Client: What is the target, and where does the binder sit on it?

Consultant: It is an ArsR family transcriptional regulator from an Actinomycetes bacterium, possibly just one domain. The site spans helices, strands and loops, mixing hydrophobic patches with many basic side chains. Every structure and outcome here is computed from modeled complexes, not measured.

Client: The target sequence is MIPVLTTTGHVLVAIALCPDSRVRDIATSIGVTERTVIISISQLVDAGVISVEKSGRRNLYKVNHEHQVHVGPASLKICDLVQLVAHSSIGGTNDDGYE

The starting binder, an 89-residue minibinder, is QFNWFPFKAIRKNGKTFYIDVGIKPGSKNVYLWPNAEDEDEEEEDGFDGVFFFKPEEFEGAKTAEEIKEVAKKLLEEILEEPIAELEIQ

Folding the sequences together gives this model.
């Protein structure tokens, strides 16, 4: 399978599904460098798509689920994107422990 | 487009870690990123992820020396303890 989202799109989804993710874990899960993840996070913050709070020595991300993002020429709300990913087969045969 | 300023941080307990300060002209944020050198069991002493600061905190600091002084102060606030030294890399 090929990745069809940008790295920033993958980072957004990772954060939306697990808002207390570590940058190292996001980078590993996507297969990119931590600096690449940080650049993506900075783009998302600058665009107002996410915000970051300090929680001790960790980040806690907050996603603006009503914000719209571009998929090619189209726009969609982040909540709809996250819902689609959460309901699809995210390893979906293996991880619905969320319920 | 990012100007990255690398430092080596030396804590009072002798442990070290690396950080980058990323400044992008025109960005609304300055970024401080610790390089991930911690194992999971050692995360209590390290950073996780990236910290975002307002450009005003850096007060127009342009050189690595000026950025070092600001970054050291901000790190000490995050760690809630003094940093022994922050070395320009």

How do the binder substitutions N29H and D45E affect recognition of the target?

Consultant: Predicted recognition looks essentially the same. Loop residue 29 loses a faint contact with target V45, and helix residue 45 trades a backbone hydrogen bond to target R57 for a brush with R58. The start remains the running best.

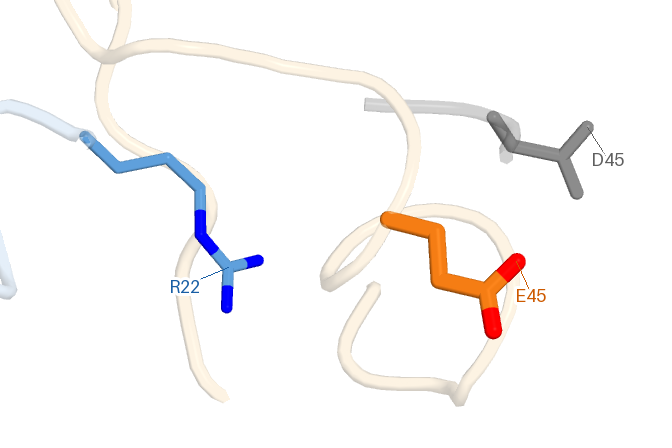
D45E near target R22, with the old binder overlaid on the new pose; close-ups show old side chains gray, new ones orange and target residues blue. These views use one predicted model apiece and draw its polar contacts as dashes; some don't hold up in repeat predictions, and the text doesn't count them.

Client: Consider S27Y with E81D. Does the pair raise, lower or preserve binding?

Consultant: It is predicted to preserve it, though the binder's placement is uncertain. Loop residue S27 originally hydrogen-bonds to target D46, while E81 has no stable partner. Neither substitution is kept.

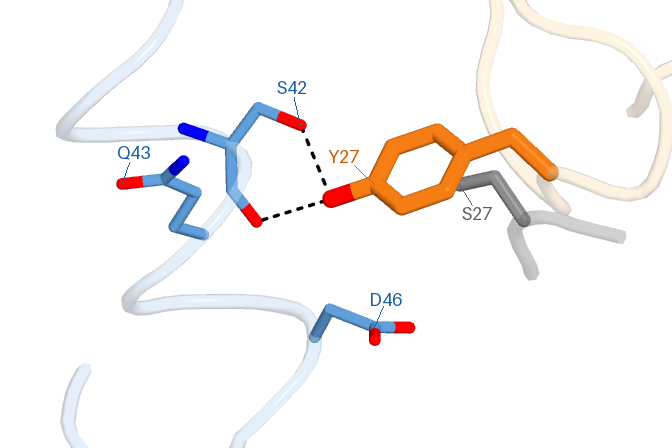
S27Y with target S42, Q43 and D46.

Client: Which way do D20L, V50I and F51L shift affinity?

Consultant: Downward, in the prediction, with no reliable placement. Originally, D20 forms a salt bridge with target R35, V50 touches I38, and F51 lies against K54 and R57. Leucine cannot supply that salt bridge, but any of these substitutions could be responsible.

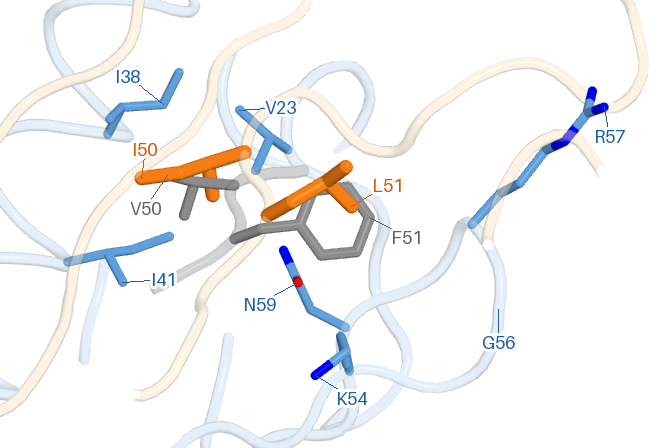
V50I and F51L with target I38, K54, R57 and N59.

Client: How would you describe the impact of W4Y?

Consultant: Negligible, most likely. Either ring on the binder's first strand rests against target R35, so a smaller aromatic seems sufficient here. W4 stays.

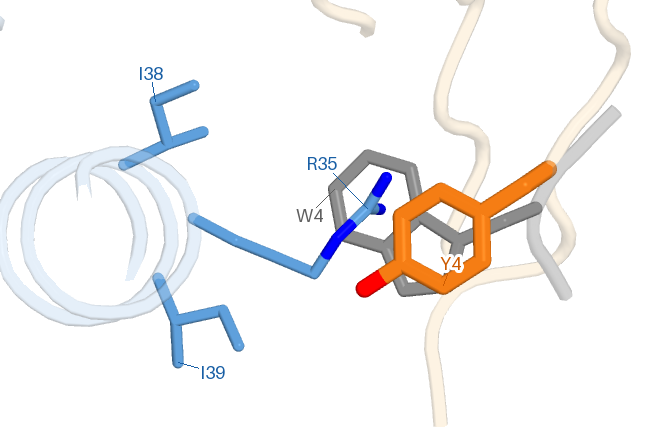
W4Y with target R35, I38 and I39.

Client: True or false: E43Y, F51M and F53I would boost affinity.

Consultant: False; predicted affinity stays level. Y43 leans on target R24 in place of salt bridges with R22 and R24. M51 moves to target V52, and I53 lets go of K54. New contacts, including binder F47 against target R57, may compensate.

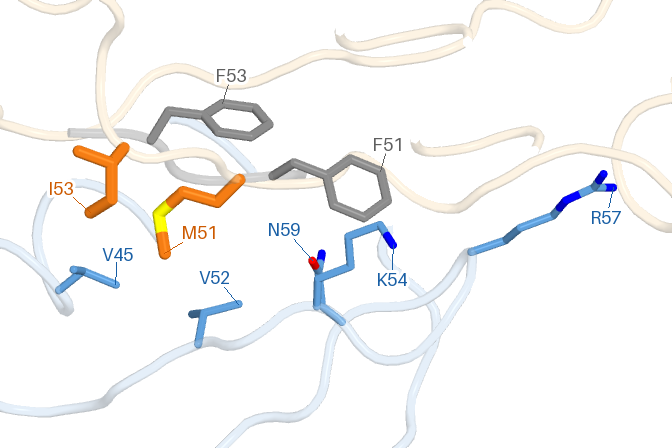
F51M and F53I with target V52, K54 and R57.

Client: Should E39I, E43F and D48T be avoided?

Consultant: Not necessarily; they are predicted to be neutral together. I39 grazes target R24, F43 settles against R57, and T48 makes only light contacts. The salt bridges from binder positions 43 and 48 vanish, so they appear replaceable here.

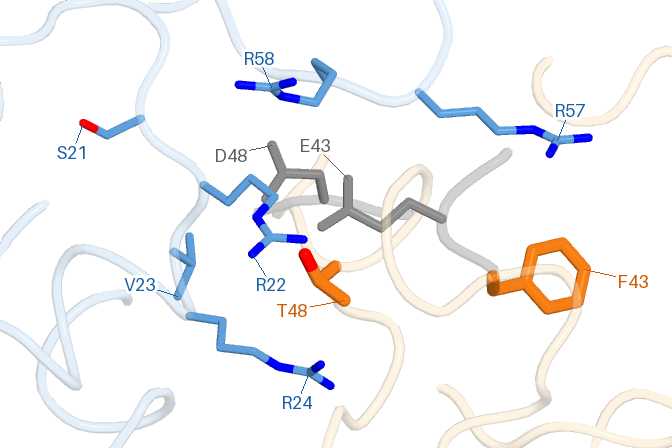
D48T and E43F with target R22, R24, R57 and R58.

Client: What do E39Y and L79A do to recognition?

Consultant: It looks essentially unchanged in the model. Y39 only skims the target's arginines. Position 79, in the second helix, exchanges packing against target R57 for a backbone hydrogen bond, and binder E81 gains a salt bridge there. The start is still the running best.

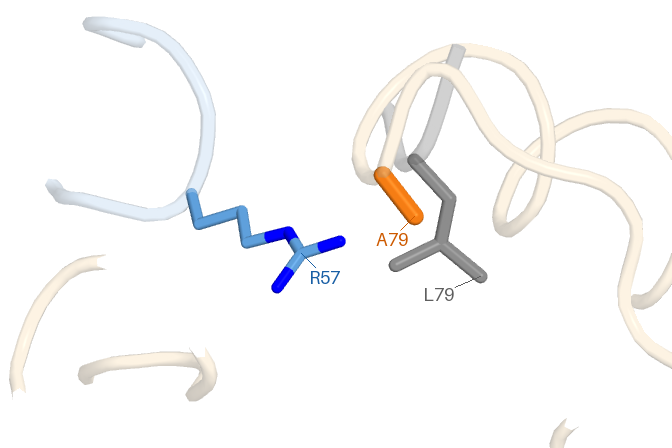
L79A with target R57.

Client: Consider W33Q. Does it raise, lower or preserve binding?

Consultant: It raises predicted binding greatly, giving a new running best. On the third strand, tryptophan lies against target E34, R35 and I38. Glutamine keeps the I38 contact and hydrogen-bonds to R35. A slimmer, neutral polar group probably suits this partly charged surface better.

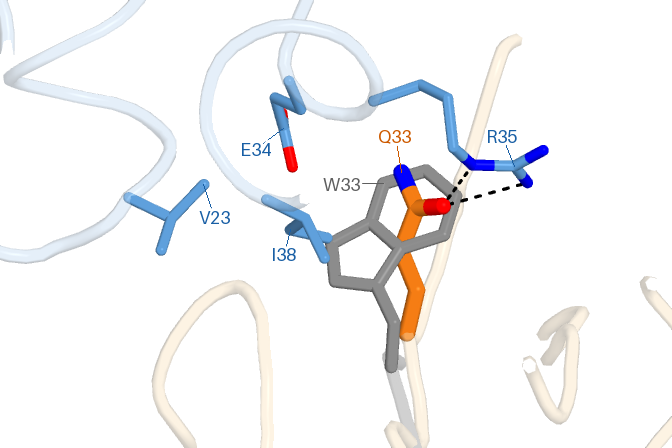
W33Q with target E34, R35 and I38.

Client: Which way do W4I and F52W move affinity?

Consultant: Neither way, most likely. I4 largely withdraws from target R35. On the fourth strand, W52 retains target I41 and V52, reaches I38 and S42, and hydrogen-bonds to Y61, while binder Y31 shifts from S42 to R35. Gains and losses may cancel, and neither substitution is kept.

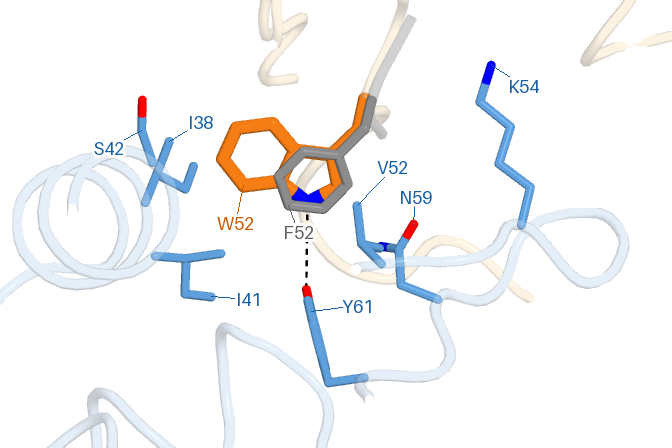
F52W with target I38, I41, S42, V52 and Y61.

Client: What is the impact of Q33D?

Consultant: Strongly negative, in the prediction. Aspartate keeps the target I38 contact and turns the hydrogen bond with R35 into a salt bridge, but it also sits near the acidic E34. That repulsion plausibly outweighs the attraction. Binder S27 also loses its bond to target D46.

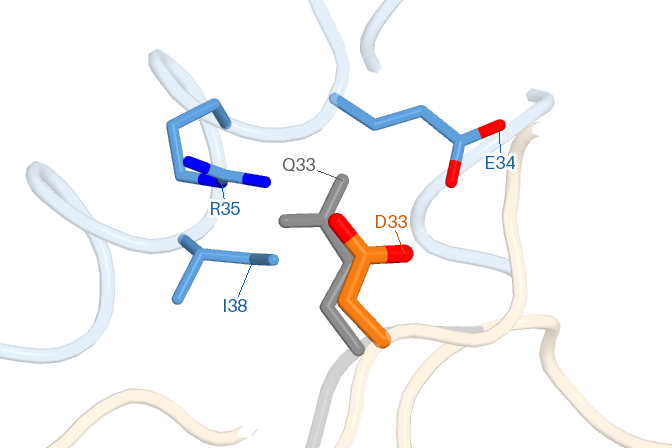
Q33D with target E34, R35 and I38.

Client: True or false: F53I alone would boost affinity.

Consultant: False; predicted affinity falls. The fourth-strand phenylalanine lies against target K54, whereas isoleucine finds no lasting contact and the binder shifts. The ring probably helps seat this strand, although the earlier design containing F53I tolerates its loss in a different context.

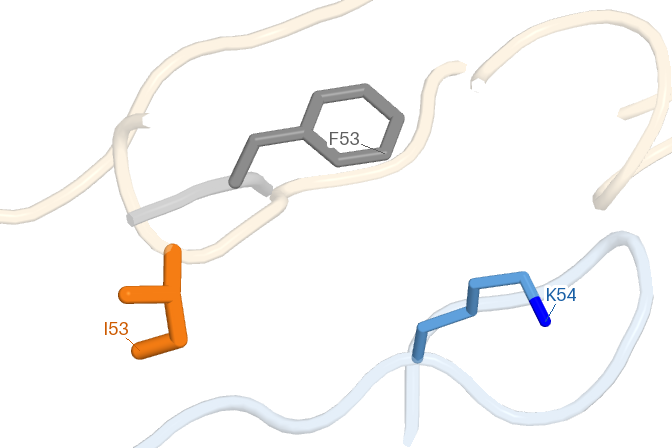
F53I with target K54.

Client: Should E39K with D45E be avoided?

Consultant: No, the pair improves predicted binding and joins the running best. In the first helix, previously idle position 39 now lies against target R24 and makes a backbone hydrogen bond with it. The longer E45 turns a glancing contact with target R57 into a salt bridge and backbone hydrogen bond. Neither earns sole credit, and D45E brings no gain alongside N29H earlier.

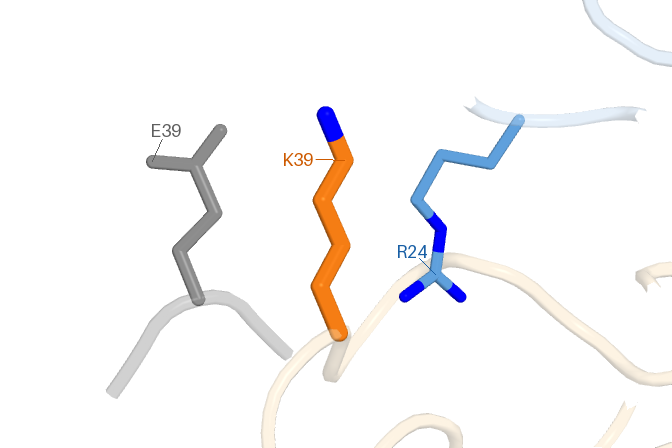
E39K with target R24, the old binder overlaid on the new pose.

Client: How do Y31W and F52W affect recognition?

Consultant: Predicted recognition suffers badly. Third-strand position 31 loses its packing and hydrogen bond with target S42 and turns toward R35, while W52 spreads onto I38 and S42. Binder D48 also loses hydrogen bonds to the backbone of target V23 and N59. The bulky rings may be crowding the same patch.

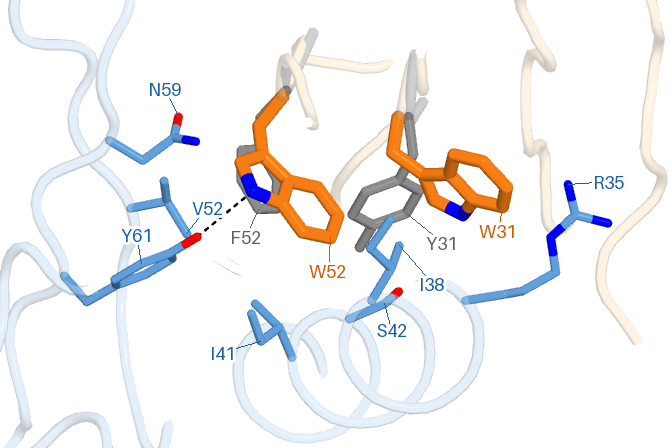
F52W and Y31W with target R35, I38, I41 and S42.

Client: Consider D20G. What happens to binding?

Consultant: It drops sharply in the prediction, and the binder cannot be placed reliably. Glycine removes the second strand's salt bridge with target R35 and may also loosen the strand itself.

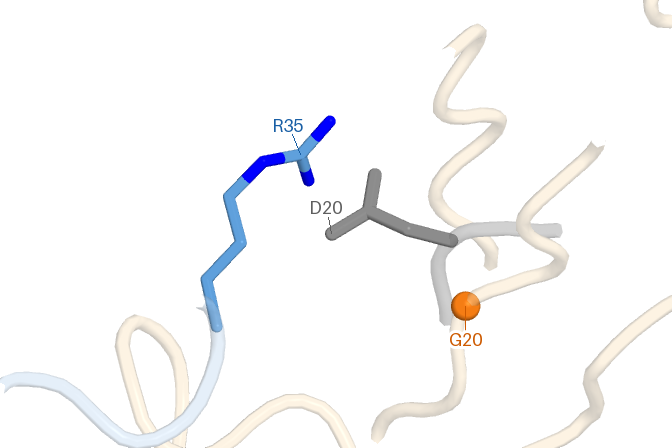
D20G with target R35.

Client: Predict the direction for D20N with E42K.

Consultant: Steeply downward, most likely. Asparagine resembles aspartate but lacks its charge, and scarcely reaches target R35; binder Q33 loses its bond there too. K42 gives up a salt bridge with target R24. Blame cannot be divided, but the result fits a need for acid at position 20.

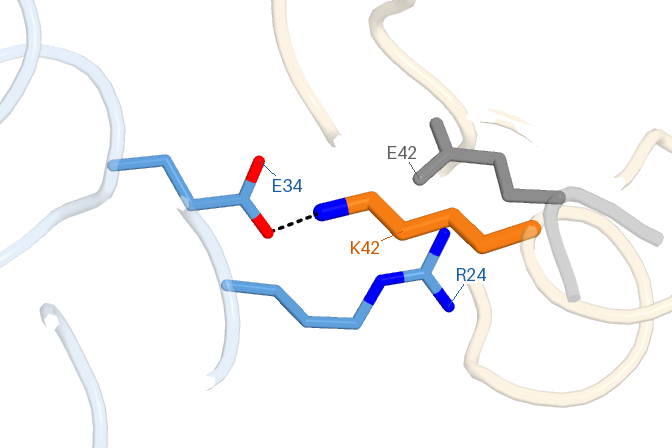
E42K with target R24 and E34.

Client: How would you describe the impact of F2Y, Y31W and F52W together?

Consultant: Positive, in the prediction, and this becomes the running best. Loop residue Y2 adds a hydrogen bond to target S42, which phenylalanine's ring cannot make. W31 hydrogen-bonds to S42 and covers I38 and I41, while W52 retreats to target V52 and N59. Only F2Y separates this design from the unfavorable tryptophan pair, so its hydroxyl may steer the rings into a compatible arrangement.

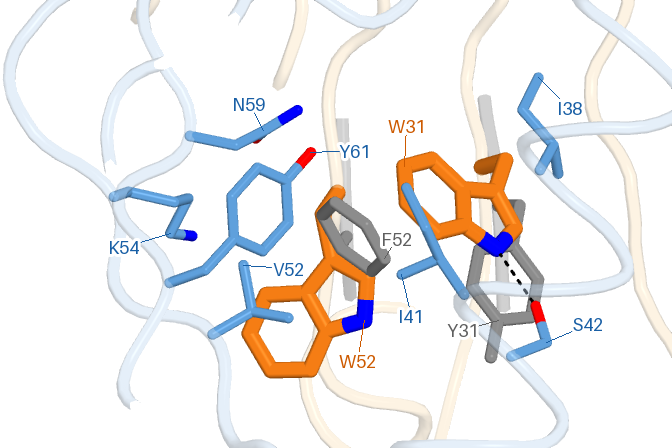
F52W and Y31W with target I38, I41, S42, V52 and N59.

Client: True or false: W4Y, S27K and K39E would boost affinity.

Consultant: False; predicted affinity falls considerably. Y4 keeps target R35 but loses I38. K27 replaces a hydrogen bond to target D46 with a salt bridge, and E39 relieves a like-charge approach to R24 without gaining a partner. Despite these apparently better charges, the binder shifts and Y2 loses its packing on target S42. No single cause is isolated.

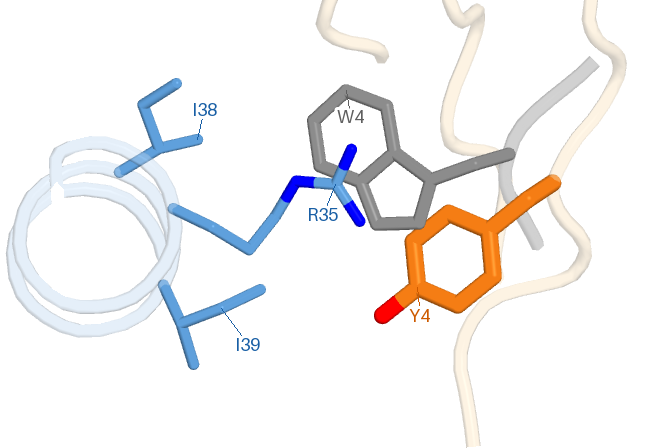
W4Y with target R35, I38 and I39.

Client: Which design is best overall?

Consultant: The one carrying F2Y, Y31W, W33Q, E39K, D45E and F52W. It is predicted to bind far better than the start, with a confidently modeled interface. Its sequence is QYNWFPFKAIRKNGKTFYIDVGIKPGSKNVWLQPNAEDKDEEEEEGFDGVFWFKPEEFEGAKTAEEIKEVAKKLLEEILEEPIAELEIQ

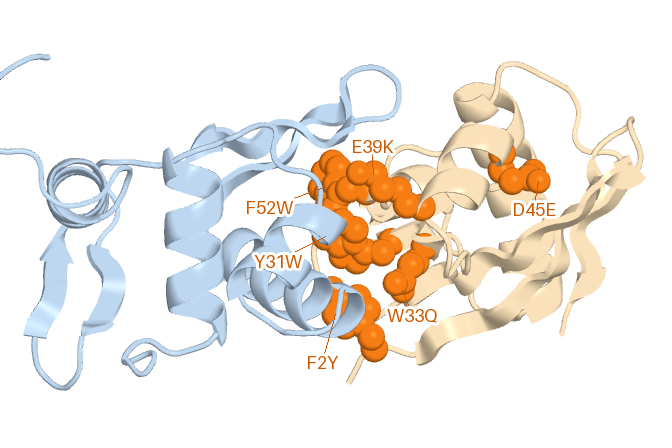
The final complex, with the target pale blue, the binder pale orange and side chains differing from the start as orange spheres.

Client: So what does this target want from a binder?

Consultant: Around target R35, the predictions favor aspartate at binder position 20, neutral glutamine at 33 and an aromatic at 4. Around target I38, I41, S42 and V52, they favor tryptophans at 31 and 52 when accompanied by tyrosine at 2. F53 suits target K54, and small polar S27 meets D46.

Binder acids E42 and D48 pair with the target's arginines, though the charge at 48 seems replaceable. K39 and E45 help as a pair, but the final contacts do not explain why.

The predictions argue against removing the acid at 20, placing one at 33 beside target E34, shrinking F53 on its own, or introducing both tryptophans without Y2. A new salt bridge is not enough if the surrounding fit deteriorates.